# Nanobody design review: 6-carboxy-5,6,7,8-tetrahydropterin synthase

The nanobody covered a surface of bacterial 6-carboxy-5,6,7,8-tetrahydropterin synthase formed by loops and adjoining stretches of strand and helix, where aromatic and aliphatic side chains lay among histidines and acidic residues. All structures and binding outcomes here were computed, and none was tested experimentally.

Target sequence: MEEIELSKTFGFEAAHFLPNVPEGHKCKRMHGHSFRFAVYLKGEIDPHTGWIMDFGELKSIVKPILDEHLDHYVLNDVPGLENPTSENIAVWLWNQLKPKLPLLDKITLYETCTSSCVYRGPKK

Starting nanobody: QLQLVESGGGLVQAGGSLRLSCTASGSTIAMGWFRQGPGKEREFVAVITVRNGRTYYVDSVKGRFTISRDNAKNTLYLQMNSLKSEDTAVYYCAAVSRSDLLEWYWGKGTRVTVSS

Folding the sequences together gives this model.
Amino acid sequence: MEEIELSKTFGFEAAHFLPNVPEGHKCKRMHGHSFRFAVYLKGEIDPHTGWIMDFGELKSIVKPILDEHLDHYVLNDVPGLENPTSENIAVWLWNQLKPKLPLLDKITLYETCTSSCVYRGPKK
Amino acid sequence: QLQLVESGGGLVQAGGSLRLSCTASGSTIAMGWFRQGPGKEREFVAVITVRNGRTYYVDSVKGRFTISRDNAKNTLYLQMNSLKSEDTAVYYCAAVSRSDLLEWYWGKGTRVTVSS
């Protein structure tokens, strides 16, 4: 059985702080941050359309979640992101997207250009 | 350009109370208070988020200070109770603009002096 992985990268800008890191840590103070993440779908190619999912449709599902909740907001203000580490943001994104994207396989959140965290959903 | 104007500072006896105010001239997503004591670095005191009103305080003021905001007046408050001599500082209003997340905006400060 052939599996195809489809991915698209998204970004948003938000302010955040990490309330539970040690005193003196730079992230304990509120600051603006550019976040990037990738959404990965896995599935079989539809024999009629020739794709797994239209990229435009994928964008139309993801973008409103960012615009309504994350982009140009304070992440600590978002229910479930009171401690907005990259790990918790990835889990939050999964929980928002999985009901709307049944083929969602993983989310990669980029902390820096050289570091990231990957979430593949709760244990099966 | 976001402008912040503080008021409410003054001289107060230890154990007393003061209420600081700060009026913002534009949209914000968070507002807060910092303070700078004589010969010290500016330190965080408290922050409130605009959308859902989440608050966070430095440990030294928890239970004594209350940050709040009036959405209709775009005005930030700091209620300072049980004041101590170590609370003596210039208190600065600070805010994050929705349009420019990379910039903290600062007021000119209001002086609080707590006499023992």

Numbering runs sequentially along each chain and follows no antibody scheme. Each step mutated the incumbent, the best binder so far, and was judged against it.

## 1. T49Q

Binder Thr49 rested against target Val74 and Asp77 and hydrogen-bonded to the latter. Carrying T49Q, the nanobody was predicted to bind more weakly than the incumbent. It could not be placed reliably on the target, perhaps because the longer glutamine crowded the site.

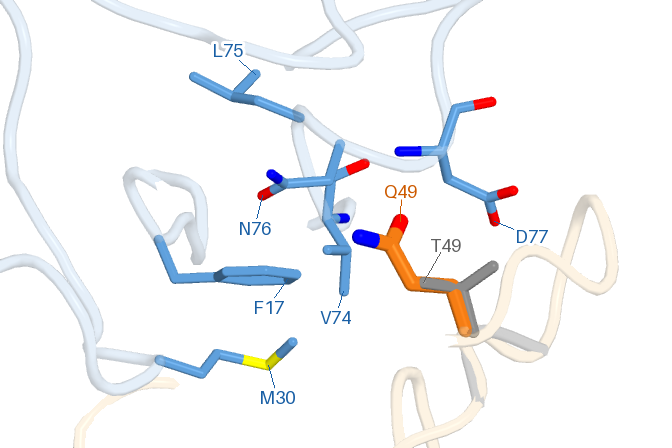
T49Q overlaid on the earlier pose near target Val74 and Asp77, with the old side chain gray, the new one orange and target residues blue. These views use one predicted model apiece and draw its polar contacts as dashes; a bond that most other predictions lack is treated as absent in the text.

## 2. G53N and R98W

Binder Gly53 grazed target Asp77, while binder Arg98 lay against target Tyr73 and hydrogen-bonded to it. Next to the incumbent, the G53N and R98W variant was predicted to bind worse. No dependable complex emerged, and either the loss of glycine's flexibility or the bulk of tryptophan could have been responsible.

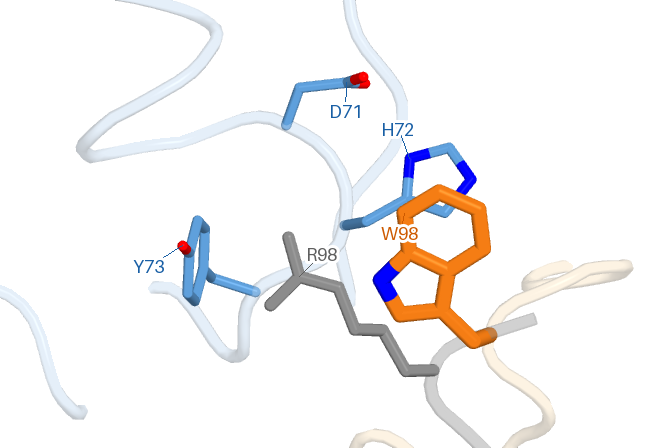
R98W beside target Asp71, His72 and Tyr73.

## 3. R51N and R98V

Binder Arg51 touched target Tyr73, hydrogen-bonded to the backbone of target Glu68, and bonded through its own backbone to target Asp77. Binder Arg98 also engaged Tyr73. Together, R51N and R98V seemed to diminish predicted affinity. The binding geometry was uncertain, but shortening both arginines may have left the tyrosine poorly covered.

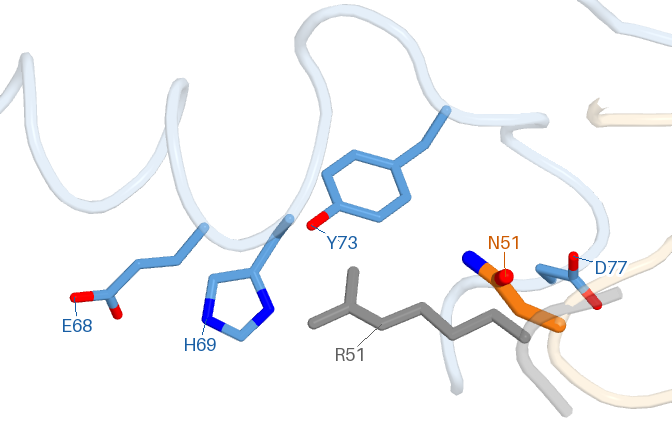
R51N with target Glu68, His69, Tyr73 and Asp77.

## 4. R51T

R51T replaced only the arginine that contacted target Glu68, Tyr73 and Asp77. With this mutation, affinity was expected to fall. The model gave no trustworthy placement; a short, branched threonine plausibly lacked the reach to replace arginine.

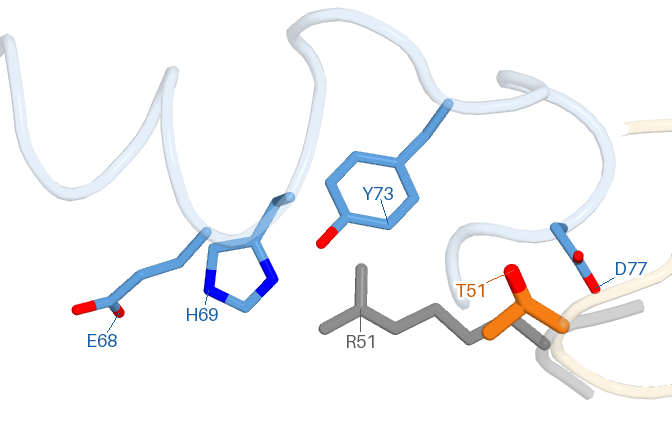
R51T near target Glu68, Tyr73 and Asp77.

## 5. V96I

Binder Val96 only brushed target Met30. For V96I, computed binding was higher, and the variant became the incumbent. Ile96 packed against target Met30 and His31, suggesting that its extra carbon filled spare room.

Elsewhere, binder Phe44, Val47 and Leu102 gained contacts with target Arg29, Met30 and His33, respectively. Binder Arg51 lost its backbone bond to target Asp77, binder Arg54 its packing against target Glu82, and binder Arg98 its hydrogen bond to target Tyr73.

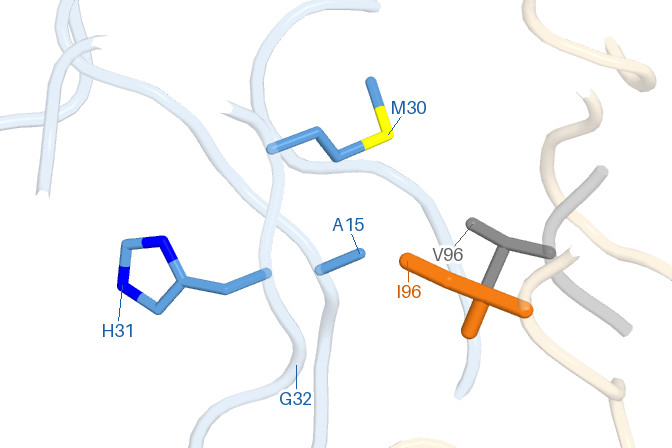
V96I beside target Ala15, Met30, His31 and Gly32.

## 6. A30S

Binder Ala30 sat against target Met30. Carrying A30S, the nanobody was probably a weaker binder than the incumbent, according to the model. Ser30 kept the contact, so the contacts did not explain the decline, although a hydroxyl may have suited the nonpolar methionine less well.

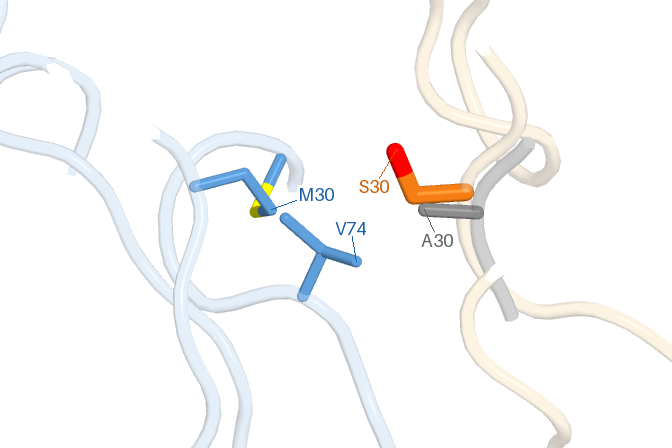
A30S with target Met30 and Val74.

## 7. R51M

In the incumbent, binder Arg51 leaned on target Tyr73. By comparison, the R51M variant was modelled as binding worse. Met51 touched both Tyr73 and target Asp77, but carried no positive charge, which may have mattered beside acidic residues.

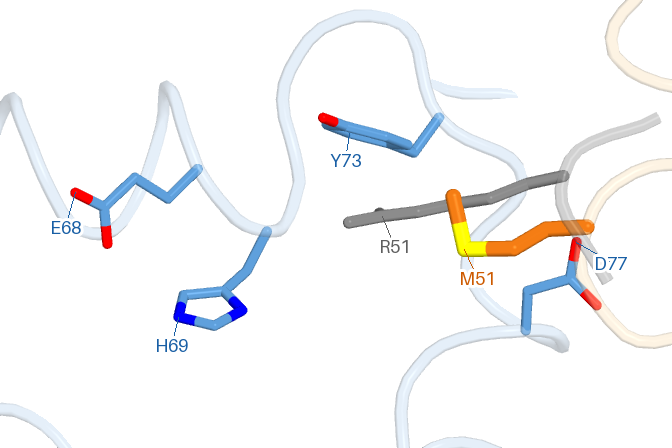
R51M among target Glu68, His69, Tyr73 and Asp77.

## 8. R51Y

R51Y put an aromatic ring where the binder's arginine met target Tyr73. It appeared to diminish computed affinity. Tyr51 retained that contact and made a backbone hydrogen bond to target Asp77, while binder Arg54 regained packing against target Glu82. However, binder Val47, Asn52 and Leu102 lost their packing against target Met30, Asp77 and His33, respectively, so accommodating the ring may have cost contacts elsewhere.

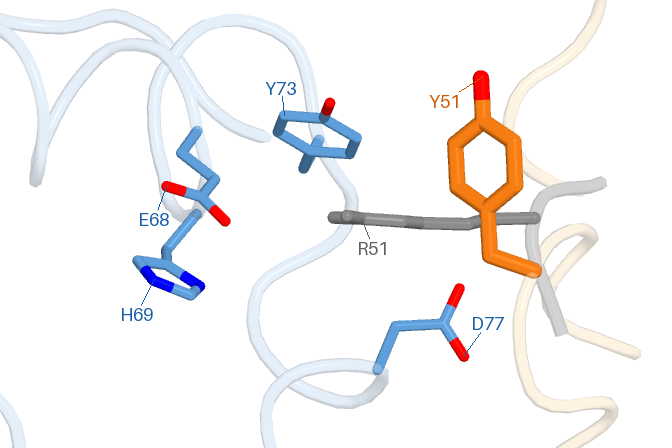
R51Y near target Glu68, Tyr73 and Asp77.

## 9. R51K

R51K preserved the positive charge of the binder residue lying against target Tyr73. With lysine there, affinity was expected to fall. Lys51 touched target Tyr73 and Asp77, and binder Arg54 and Arg98 gained packing against target Glu82 and Tyr73, respectively. These gains did not explain the result. Charge alone was apparently insufficient, and arginine's flat guanidinium group may have mattered.

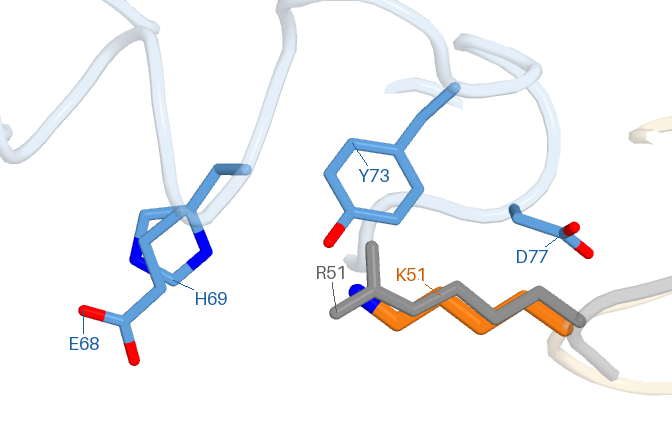
R51K beside target Glu68, Tyr73 and Asp77.

## 10. T49G and L102H

Binder Thr49 contacted target Val74 and hydrogen-bonded to target Asp77, while binder Leu102 touched target His33. For T49G with L102H, predicted binding was about steady, and the incumbent stayed. Gly49 scarcely reached Asp77, and His102 lay against target Gly32.

The backbones of binder Arg51 and Gly53 gained hydrogen bonds to Asp77, possibly compensating for the threonine. Binder Val47 shifted from target Met30 to Phe17, binder Phe44 left target Arg29, and binder Arg54 lost its bond to the backbone of target Asn76. Neither mutation was shown to be neutral alone.

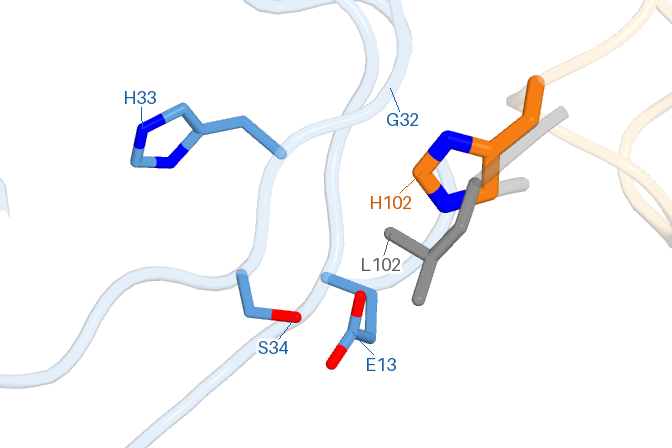
L102H with target Glu13, Gly32, His33 and Ser34.

## 11. I29E

Binder Ile29 nestled against target His72, Tyr73 and Val74. Carrying I29E, the nanobody was predicted to be a far weaker binder than the incumbent. No reliable pose remained. Burying a carboxylate against this largely nonpolar loop patch would probably have cost both hydration and hydrophobic packing.

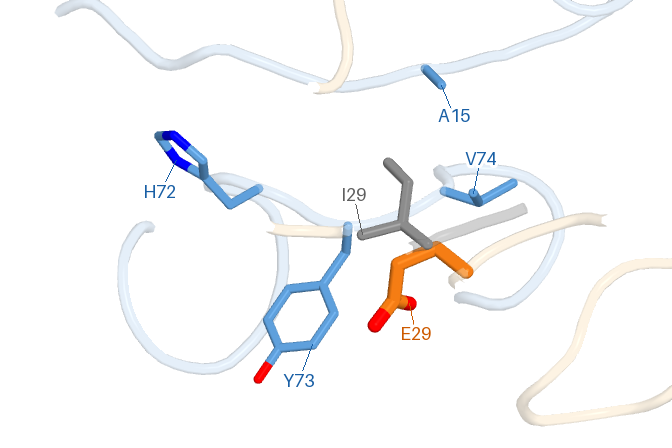
I29E near target Ala15, His72, Tyr73 and Val74.

## 12. I96Y and R98L

Binder Ile96 contacted target Met30 and His31, and binder Arg98 hydrogen-bonded to the backbone of target His72. Next to the incumbent, the I96Y and R98L variant was computed to bind far worse. Its contacts could not be assigned confidently. Tyrosine may have overfilled the space, and leucine's side chain could not donate a hydrogen bond, but the two effects were not separated.

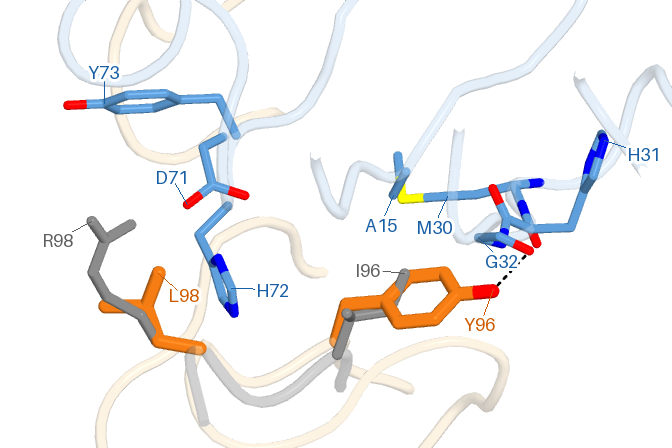
I96Y and R98L with target Met30, His31, His72 and Tyr73.

## 13. N52A and Y56P

Binder Asn52 touched target Asp77 and hydrogen-bonded to its backbone, while binder Tyr56 rested on target Phe17. N52A with Y56P seemed to enhance predicted affinity, and both joined V96I in the incumbent.

Ala52 still touched Asp77 and bonded to it through its own backbone, and Pro56 kept the Phe17 contact. Binder Arg51 added packing and a backbone bond to Asp77, and binder Arg54 settled against target Asn76. The smaller residues may have let this binder loop sit closer, though neither could be credited individually.

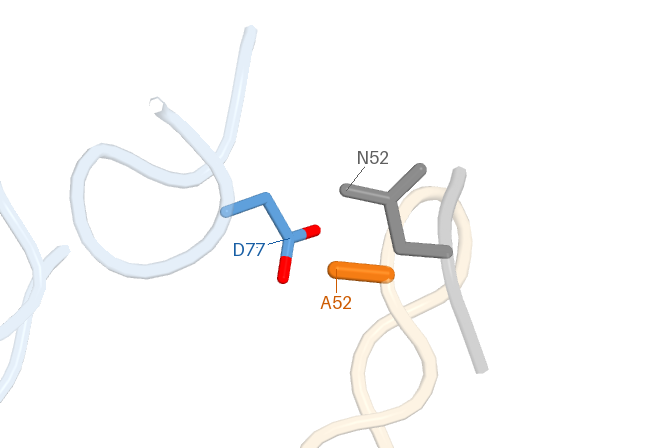
N52A beside target Asp77.

## 14. L101P and L102N

Binder Leu101 touched target Glu13, Ala14 and His72, and binder Leu102 lay against target Gly32 and His33. With L101P and L102N, affinity was expected to rise, and the pair was carried forward.

Pro101 kept the same partners. Asn102 still touched Gly32 and formed hydrogen bonds to Glu13 and the His33 backbone, while binder Arg54 lost its packing against target Asn76. An amide plausibly suited the polar groups of these strands, and proline may have stiffened the binder loop, but the mutations were only assessed together.

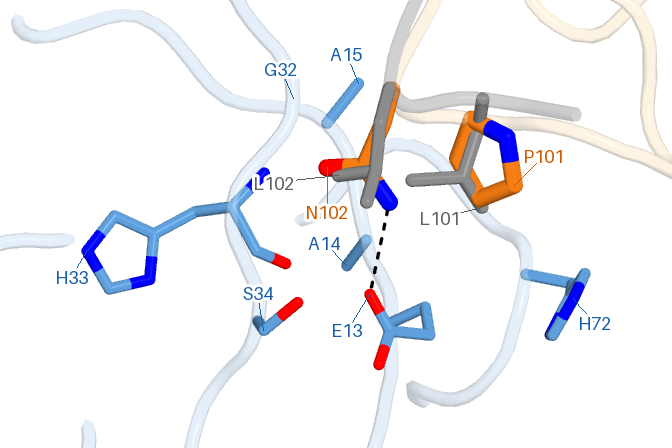
L101P and L102N with target Glu13, Ala14, Gly32, His33 and His72.

## 15. T49V and S99K

Binder Thr49 touched target Val74 and hydrogen-bonded to target Asp77, whereas binder Ser99 just skimmed target His72. For T49V with S99K, predicted binding was far lower. The model found no convincing complex. Valine removed the hydroxyl without offering the flexibility of the glycine in step 10, but the long, charged lysine could equally have caused the drop.

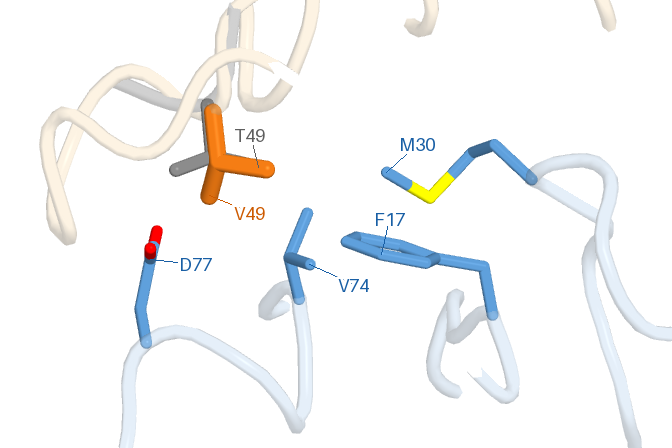
T49V overlaid on the earlier pose near target Phe17, Met30, Val74 and Asp77.

## 16. I29Y and R51K

Binder Ile29 packed against target Tyr73 and Val74. Binder Arg51 touched target Tyr73 and Asp77, with a backbone bond to the latter. Carrying I29Y and R51K, the nanobody was predicted to bind far more weakly than the incumbent, and its placement was unresolved. R51K alone had cost less in an earlier incumbent, suggesting that tyrosine's bulk added to the penalty.

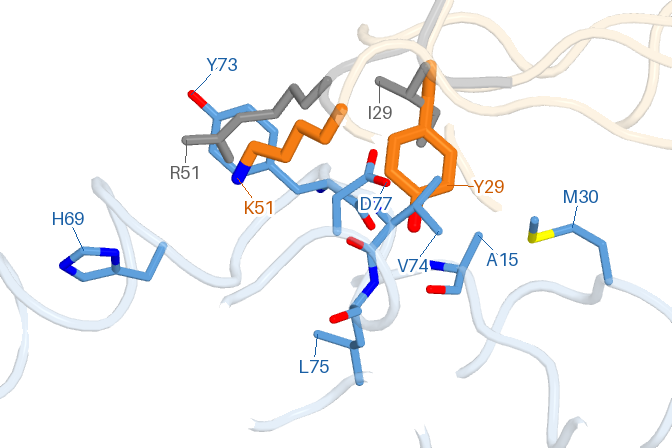
I29Y and R51K overlaid on the earlier pose near target Tyr73, Val74 and Asp77.

## The resulting design

The best design came from step 14 and carried N52A, Y56P, V96I, L101P and L102N. Its predicted binding was far better than that of the start, with moderate confidence in the modelled interface.

Final nanobody: QLQLVESGGGLVQAGGSLRLSCTASGSTIAMGWFRQGPGKEREFVAVITVRAGRTPYVDSVKGRFTISRDNAKNTLYLQMNSLKSEDTAVYYCAAISRSDPNEWYWGKGTRVTVSS

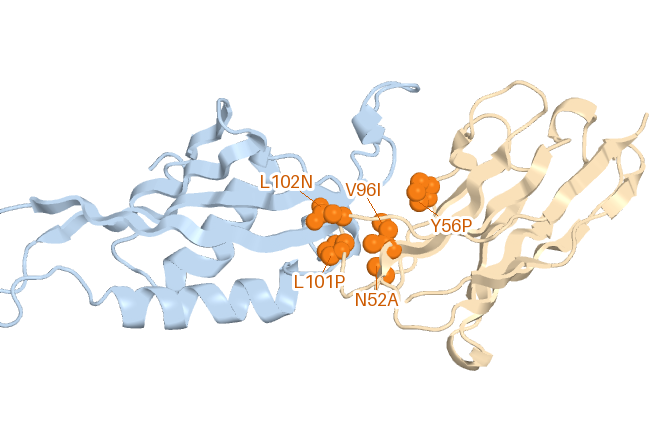
The whole final complex, with the target pale blue, the binder pale orange and side chains that differ from the start as orange spheres.

## What this target wants

The predictions favored medium-sized hydrophobic side chains on the target's loops: binder Ile29 against target Tyr73 and Val74, and binder Ile96 against target Met30, which the unchanged binder Trp104 also engaged. Arginine was preferred to every alternative tried at binder position 51. Binder Arg98, beside target His72 and Tyr73, also looked worth keeping, though it was replaced only in pairs.

Polar target groups were best met by compact residues and backbone hydrogen bonds, with binder Thr49 and Ala52 at target Asp77, and binder Asn102 at target Glu13 and His33. Binder Arg54, never varied, supplied a salt bridge to target Glu82. Prolines at binder positions 56 and 101 preserved packing, each within a favored pair.

In the binder, the predictions argued against negative charge at position 29, serine at 30 and glutamine at 49. Paired mutations also cautioned against aromatic bulk at 29 or 96, and against combining Val49 with Lys99.